Nanobody substitutions against a Paenibacillus MPN domain-containing protein

The surface this nanobody covers on the MPN domain-containing protein from Paenibacillus comprises a helix bearing leucines and charged side chains, along with nearby loops that offer exposed backbone and hydrophobic patches. Every structure and outcome here is a computed prediction, and nothing comes from a binding experiment.

Target sequence: MDAIHMTAQAYRDMVGHCIKEKPMEACGLLSGRDGVAARCWRIRNEEQSPVAFTMDGEELSRALRDMESLGEQLLGLYHSHPSGSPYPSPFDVEHAVFSCSYLIISLRRIRPRVRSFRIAEGTIKEEQILLVSL

Starting nanobody: ELQLVESGGGLVQAGGSLTVSCAASGFTIDDYVMGWSRQAPGKERELVAGILSETIIEYADTVKGRFTISRDNAKNTLYLQMNSLKPEDTAMYYCARIEISGFGARRGYEYWGQGTQVTVSG

Predicted complex (target, then binder):
Amino acid sequence: MDAIHMTAQAYRDMVGHCIKEKPMEACGLLSGRDGVAARCWRIRNEEQSPVAFTMDGEELSRALRDMESLGEQLLGLYHSHPSGSPYPSPFDVEHAVFSCSYLIISLRRIRPRVRSFRIAEGTIKEEQILLVSL
Amino acid sequence: ELQLVESGGGLVQAGGSLTVSCAASGFTIDDYVMGWSRQAPGKERELVAGILSETIIEYADTVKGRFTISRDNAKNTLYLQMNSLKPEDTAMYYCARIEISGFGARRGYEYWGQGTQVTVSG
């Protein structure tokens, strides 16, 4: 079974960002070295919406350039569903073009639920999230 | 004013090569995620390549290994080198600033030019 490997710190940063932005959707990037996501990049959601996101273009571009200068790989994209399930929408599946993990953080319940997916050629494959130490 | 001007399209035989280019004015392409999309007759527009940074580049599975996206920041110009062309690659090709958006969100294509036609005959 495929998995995304993350540090606990990156996981907490991602979830904390999503909680802080509630009731709006939050979004961002995950990066690291050697296939381990160790850094969370919080990106402003231009939509200011509880049901949609658009990553701020300037922040996105700056994050990607900083990631490159740090020698890190893009390992994941994430966004939250403040009131929805932790499953990607048909739109997410149709427009997924990046070879990275797609993480959905549902805040519908008091305890956040995080699921991770690989999306390619219109198919969805859920993967495990494995927390690792660096 | 913001403009994207695509050029370099044409008719090419299957198995051939072609490079299309996109000159941008009114903004600096290095400041944005840039990409190429295409629209074949009767089909939805699809993203074929995105350049997220100098080292983070993504391709649609249908073109991976055959197409190469690049940019020249000094000329503010984006390129798409297309090799091993197939009749299925026939489409109008557009460059664009790419937005990453999802569930419930609108499409993330900003500032399309008029496109450049690529026709691959067998």
């Amino acid at each position: 079974m495929d998995a995304i490997h993350m540090t606990a710190q990156a996981y907490r940063d991602m979830v904390g960002h999503c909680i802080k932005e509630k009731p709006m959707e939050a979004c961002g990037l995950l990066s690291g070295r050697d296939g381990v996501a160790a850094r969370c990049w919080r990106i402003r959601n231009e939509e200011q919406s509880p049901v949609a996101f658009t990553m701020d273009g300037e922040e996105l571009s700056r994050a990607l350039r900083d990631m490159e200068s740090l020698g890190e790989q893009l390992l994941g994209l994430y966004h939250s569903h403040p009131s929805g399930s932790p499953y990607p929408s048909p739109f997410d599946v149709e427009h997924a073009v990046f070879s990275c993990s797609y993480l959905i953080i549902s805040l519908r319940r008091i305890r956040p639920r995080v699921r991770s997916f690989r999306i390619a050629e219109g198919t969805i494959k859920e993967e495990q999230i494995l927390l690792v130490s660096l | 004013e913001l403009q994207l001007v695509e050029s370099g399209g044409g008719l090419v035989q299957a198995g051939g090569s072609l490079t299309v280019s996109c000159a941008a004015s009114g903004f600096t392409i290095d400041d944005y995620v840039m990409g190429w999309s295409r629209q074949a007759p009767g089909k939805e527009r699809e993203l074929v390549a995105g350049i997220l940074s100098e080292t983070i580049i993504e391709y649609a599975d249908t073109v991976k290994g055959r197409f190469t996206i690049s940019r020249d920041n000094a000329k503010n110009t984006l390129y798409l080198q297309m090799n091993s062309l197939k009749p299925e690659d026939t489409a109008m090709y557009y460059c664009a600033r790419i937005e990453i958006s999802g569930f419930g969100a609108r499409r993330g294509y900003e500032y399309w030019g008029q496109g450049t036609q690529v026709t691959v005959s067998g």

Numbering is sequential along each chain, rather than by an antibody scheme, and residues are the nanobody's unless marked as the target's. Each mutant is made from and compared with the incumbent, the best design so far.

Q: Glu99 in CDR3 rests against target Thr54, close to the like charge of target Glu46. What does Glu99Thr do?

A: The predicted effect is positive, and this mutant becomes the incumbent. Thr99 hydrogen-bonds to the backbone of target Met55, and Val33 gains contact with target Ser61. A short, neutral side chain probably trades repulsion for a well-placed bond.

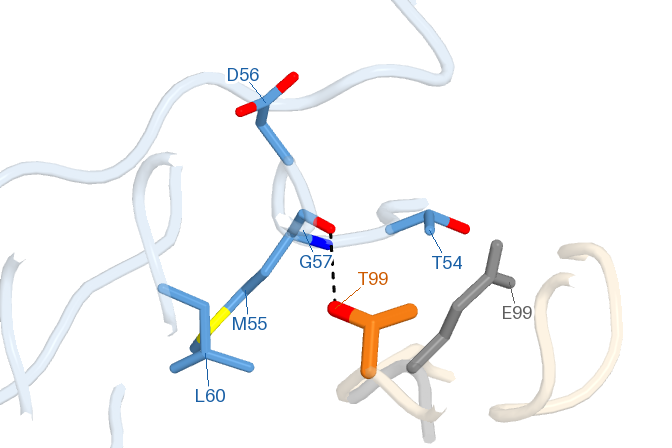
Glu99Thr beside target Thr54 and Met55, with the old side chain gray, the new one orange and target residues blue. In every panel, a dashed line is a polar contact in that particular model; some don't hold up in repeat predictions, and the text doesn't count them.

Q: Leu52 in CDR2 lies against target Leu64 and Phe98, while Gly104 in CDR3 grazes target Ala52. How does Leu52Asp with Gly104Arg fare?

A: It is expected to be a far weaker binder and is dropped. The mutant cannot be placed reliably on the target. A charge on that hydrophobic patch is a plausible cause, though Arg104 may contribute.

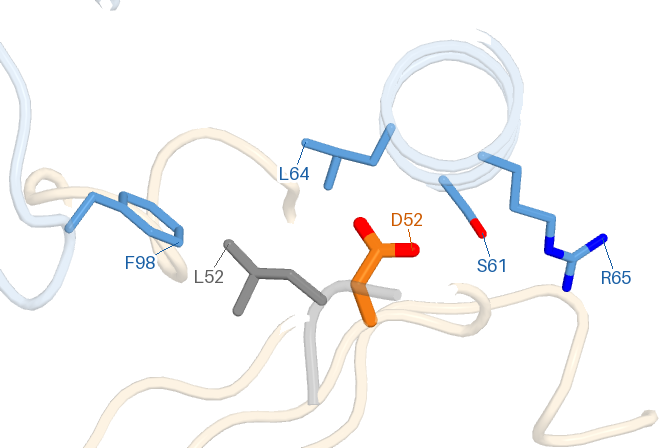
Leu52Asp, overlaid on the earlier pose, near target Leu64 and Phe98.

Q: Thr55 in CDR2 leans on target Glu68, hydrogen-bonding through both backbone and side chain. What about Thr55His?

A: Predicted binding is essentially unchanged, so Thr55 stays. Histidine makes the same contacts, suggesting that another polar side chain can serve here.

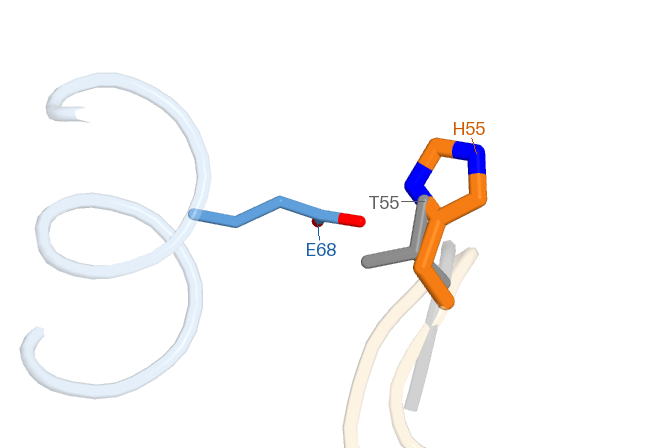
Thr55His beside target Glu68.

Q: Ile100 in CDR3 nestles among target Phe53, Met55, Leu60, Leu77 and Phe98, and pairs backbones with that methionine. What happens when Ile100Asn accompanies Thr55Ile, beside target Glu68?

A: The predicted effect is strongly negative, no dependable binding geometry emerges, and the incumbent stands. Asparagine probably suits the greasy pocket poorly, while Ile55 lacks a hydroxyl for bonding; their effects cannot be separated.

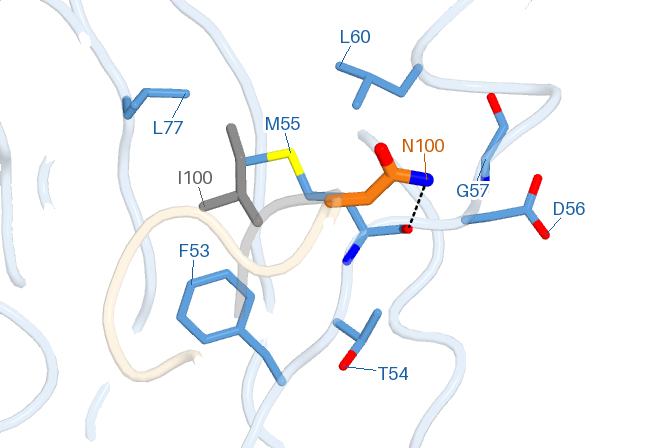
Ile100Asn among target Phe53, Met55, Leu60 and Leu77.

Q: What if Leu52Phe, Thr55Ser and Ile100Pro alter both hydrophobic contacts and the partner of target Glu68 together?

A: A weaker binder is expected, and none is kept. Phe52 exchanges target Leu64 for Val97, Ser55 preserves its bonds, and Pro100 keeps its backbone bond but loses target Phe53. Thr99 also loses its bond to target Met55. Shape may therefore matter alongside hydrophobicity.

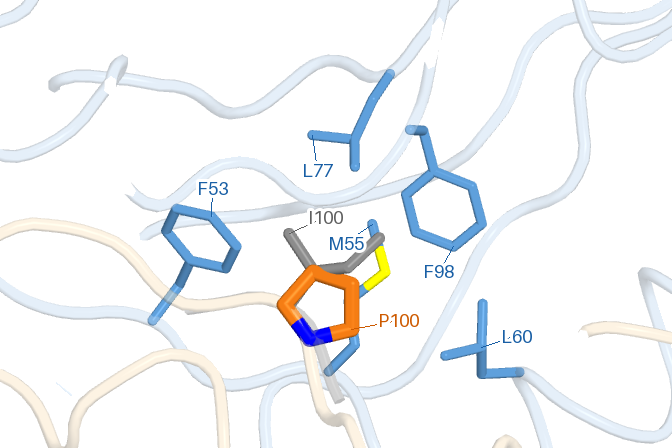
Ile100Pro with target Phe53, Met55, Leu60, Leu77 and Phe98.

Q: Asp30 in CDR1 forms a salt bridge with target Arg65, Ser53 in CDR2 bonds to target Glu68, and Thr99 to target Met55. What follows from Asp30Glu, Ser53Arg and Thr99Gln?

A: The predicted effect is negative, so the incumbent remains. Glu30 has no lasting contact, and Gln99 touches target Thr54 instead of making the bond. Arg53 forms a salt bridge with target Glu68 but approaches the positive target Arg65. Any of these could be responsible.

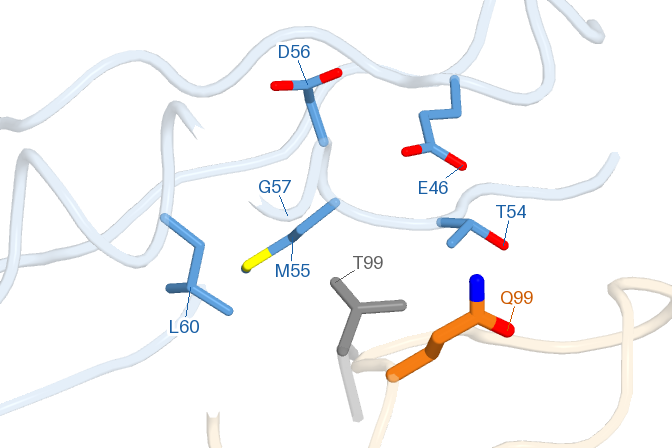
Thr99Gln near target Glu46, Thr54 and Met55.

Q: Ile56 in CDR2 brushes target Leu64, and Phe103 in CDR3 sits against target Ser89. How do Ile56Leu and Phe103Tyr perform?

A: This mutant is expected to be a stronger binder, and both substitutions carry forward. Each residue keeps the same partner, so the contacts leave the gain unexplained.

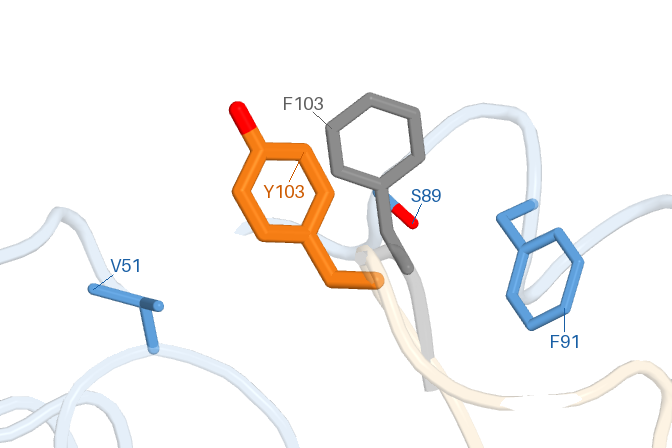
Phe103Tyr near target Val51, Ser89 and Phe91.

Q: Ala105 in CDR3 lightly skims target Glu47, Ala52, Phe53, Thr54 and Phe91. What does Ala105Leu change?

A: The predicted effect is neutral, and alanine stays. Leucine finds no stable partner, so its extra hydrophobic surface apparently goes unused in this pose.

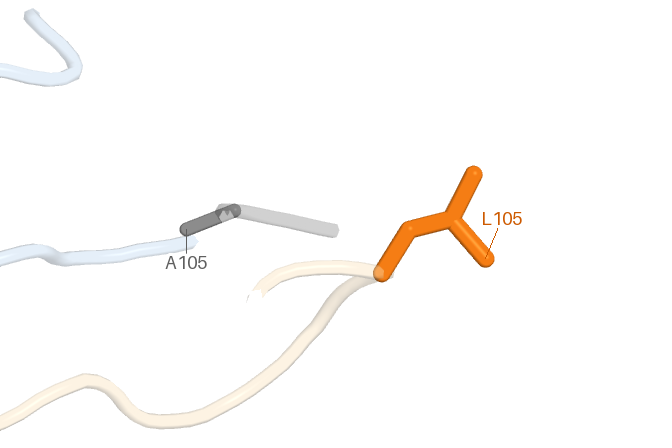
Ala105Leu, with the old binder overlaid on the new pose and no target residue near enough to draw.

Q: Thr99 still bonds to the backbone of target Met55. What does Thr99Gln do alone?

A: It is expected to give a weaker binder and is discarded. Contact with target Thr54 again replaces the bond. Glutamine is neutral but probably too long to bond as threonine does.

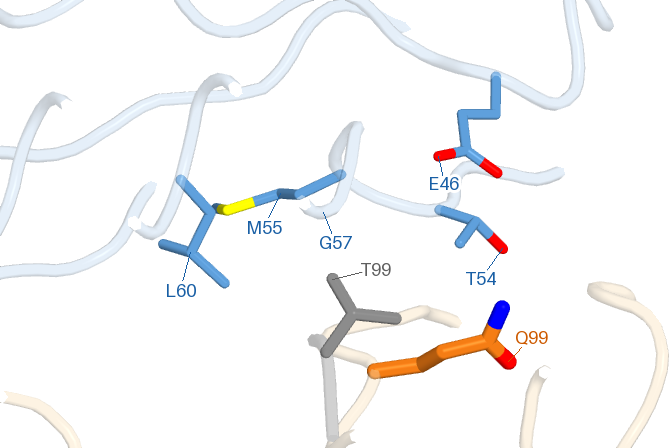
Thr99Gln beside target Thr54 and Met55.

Q: Tyr103 touches target Ser89, while Arg107 in CDR3 has no regular partner. What comes of Tyr103Leu with Arg107Pro?

A: Predicted binding stays about level, and neither is adopted. Leu103 meets target Asp92, and Pro107 just reaches target His95. An aromatic ring at 103 seems dispensable in this setting.

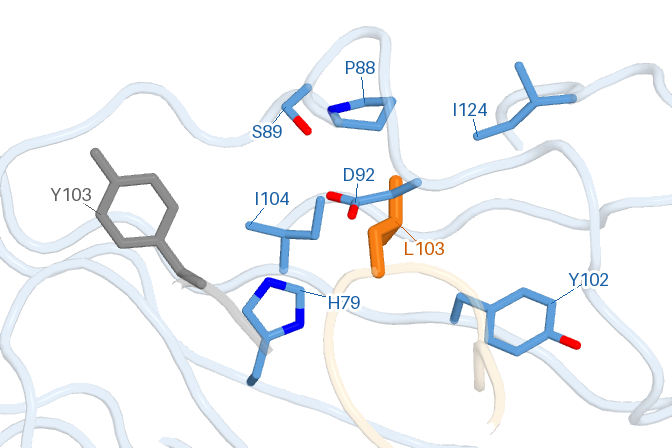
Tyr103Leu near target Ser89 and Asp92, with the old binder overlaid on the new pose.

Q: Val33 in CDR1 contacts target Leu60 and Ser61, Ser101 in CDR3 contacts target Thr54, and Arg107 remains unengaged. How about Val33Asn, Ser101Lys and Arg107Val?

A: Together their predicted effect is negative, leaving the incumbent in place. Lys101 still meets target Thr54 and Val107 reaches target Val97, but Asn33 loses target Leu60. That lost hydrophobic contact may outweigh the gains, though no substitution is tested alone.

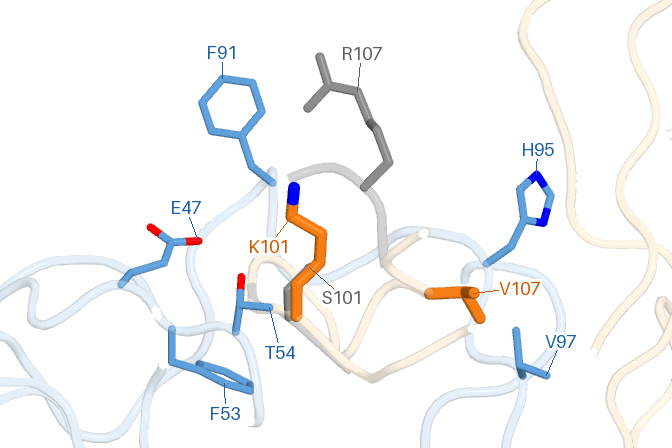
Ser101Lys and Arg107Val with target Thr54, His95 and Val97.

Q: Tyr32 in CDR1 covers target Gly57 and Glu58. What is the effect of Tyr32Lys?

A: Little change is predicted, so tyrosine remains. Lys32 only grazes target Glu58 and Ser61, forming no salt bridge. Gains and losses elsewhere may cancel.

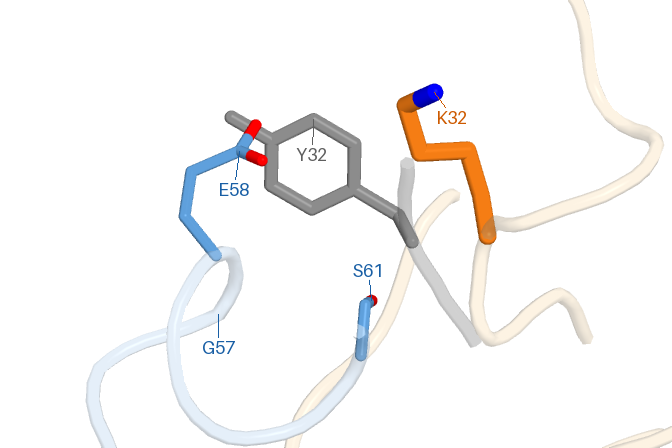
Tyr32Lys beside target Gly57, Glu58 and Ser61.

Q: The nanobody's own Glu58, in CDR2, brushes target Val97 and Ser99, while Ala105 has only faint contacts and Arg107 no steady ones. What do Glu58Lys, Ala105Leu and Arg107Gly produce?

A: A stronger binder is expected, and all three enter the incumbent. The pose shifts: Lys58 bonds to the backbone of target Val97, both Lys58 and Leu105 lie against target Phe98, and Tyr103 gains target His79 and Pro88. Gly107 stays unengaged, and framework Leu47 leaves target Val97. Since Ala105Leu alone is neutral, any benefit from it probably depends on its companions.

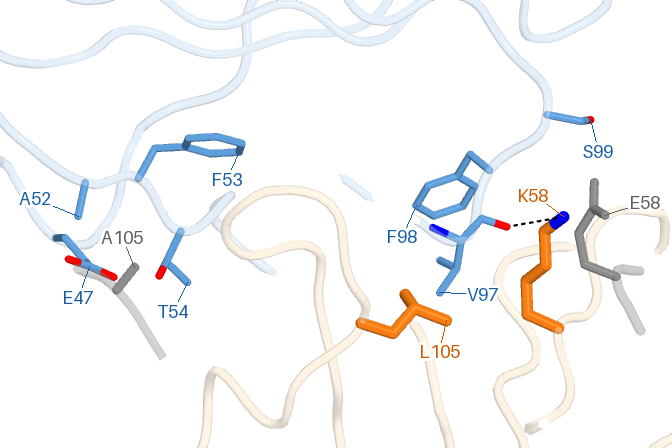
Glu58Lys and Ala105Leu with target Val97, Phe98 and Ser99.

Q: Gly104 now sits at the edge of target His95 and Val97. How does Gly104Gln fare?

A: Its predicted effect is positive, and it is kept. Gln104 settles against target His95, probably filling space that glycine leaves empty. Elsewhere, Asp30 gains a salt bridge with target Arg65, while Ser101 loses a bond to the backbone of target Phe53.

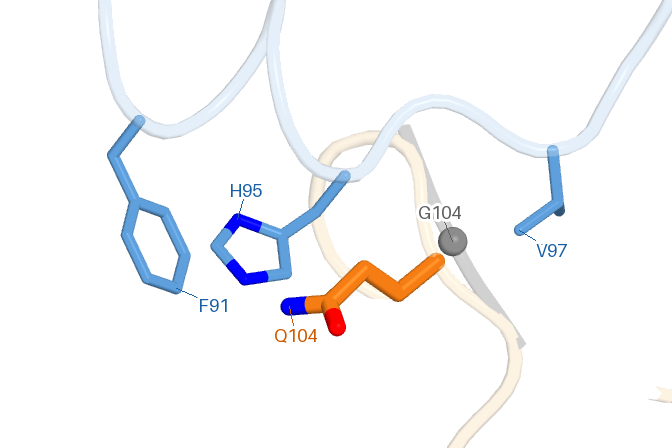
Gly104Gln near target Phe91, His95 and Val97.

Q: Ser53 now makes only glancing contact with target Leu64 and Glu68. What happens with Ser53Gly?

A: The mutant is expected to be a far weaker binder, so serine stays. Gly53 has no stable contact, the pose moves, and Val33 loses target Leu60. Serine's faint contacts hardly explain so large a drop; glycine may loosen CDR2.

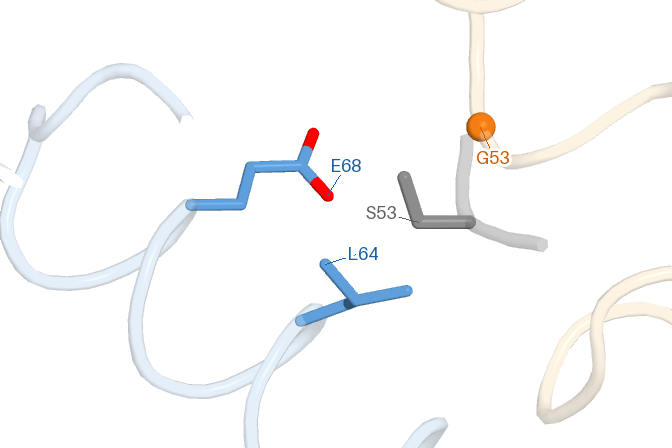
Ser53Gly beside target Leu64 and Glu68.

Q: Thr99 retains its bond to target Met55. What does the reversion Thr99Glu do in this background?

A: The predicted effect is strongly negative, and threonine is retained. Glu99 loses the bond and returns to target Thr54, near target Glu46. With the milder glutamine result, this suggests that both length and negative charge are costly here.

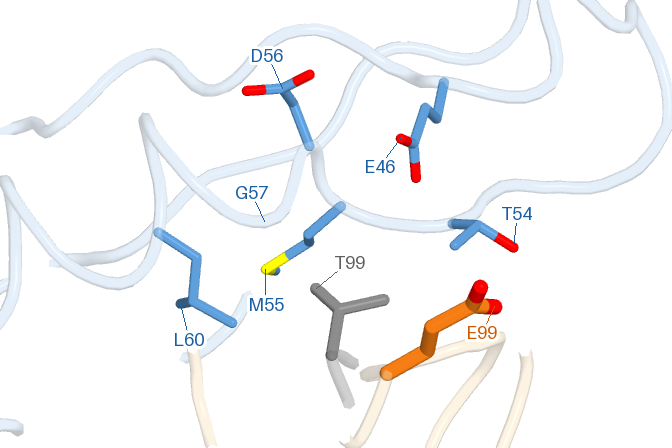
Thr99Glu near target Glu46, Thr54 and Met55.

The best design overall carries Ile56Leu, Glu58Lys, Glu99Thr, Phe103Tyr, Gly104Gln, Ala105Leu and Arg107Gly. It is expected to be a far stronger binder than the starting nanobody, and its interface is modelled with confidence.

Final nanobody: ELQLVESGGGLVQAGGSLTVSCAASGFTIDDYVMGWSRQAPGKERELVAGILSETLIKYADTVKGRFTISRDNAKNTLYLQMNSLKPEDTAMYYCARITISGYQLRGGYEYWGQGTQVTVSG

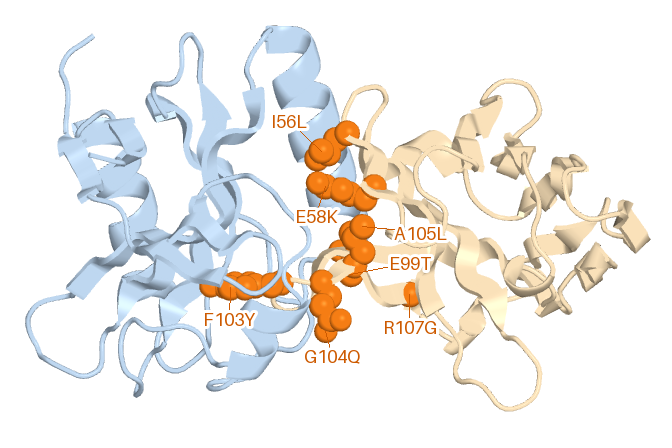
The final complex, with the target pale blue, the nanobody pale orange and side chains differing from the start as orange spheres.

Against this target, the predictions favor a hydrophobic center: Ile100 in the pocket around target Met55, Leu52 on target Leu64 and Phe98, and Val33 on target Leu60, although the evidence for each comes from combined substitutions. Around it, Asp30 and Asp31 pair with target Arg65, a polar residue at 55 bonds to target Glu68, and the backbones of Ile100 and Gly102 pair with those of target Met55 and Phe53.

Single substitutions support short, neutral threonine at 99, glutamine over glycine at 104, and serine over glycine at 53. Lys58, Leu105 and Gly107 are favored as a set, as are Leu56 and Tyr103, with the tyrosine ending up among target His79, Pro88, Tyr102 and Ile119. The predictions argue against glutamate or glutamine at 99, glycine at 53 and, more tentatively, polar or charged side chains in the hydrophobic center.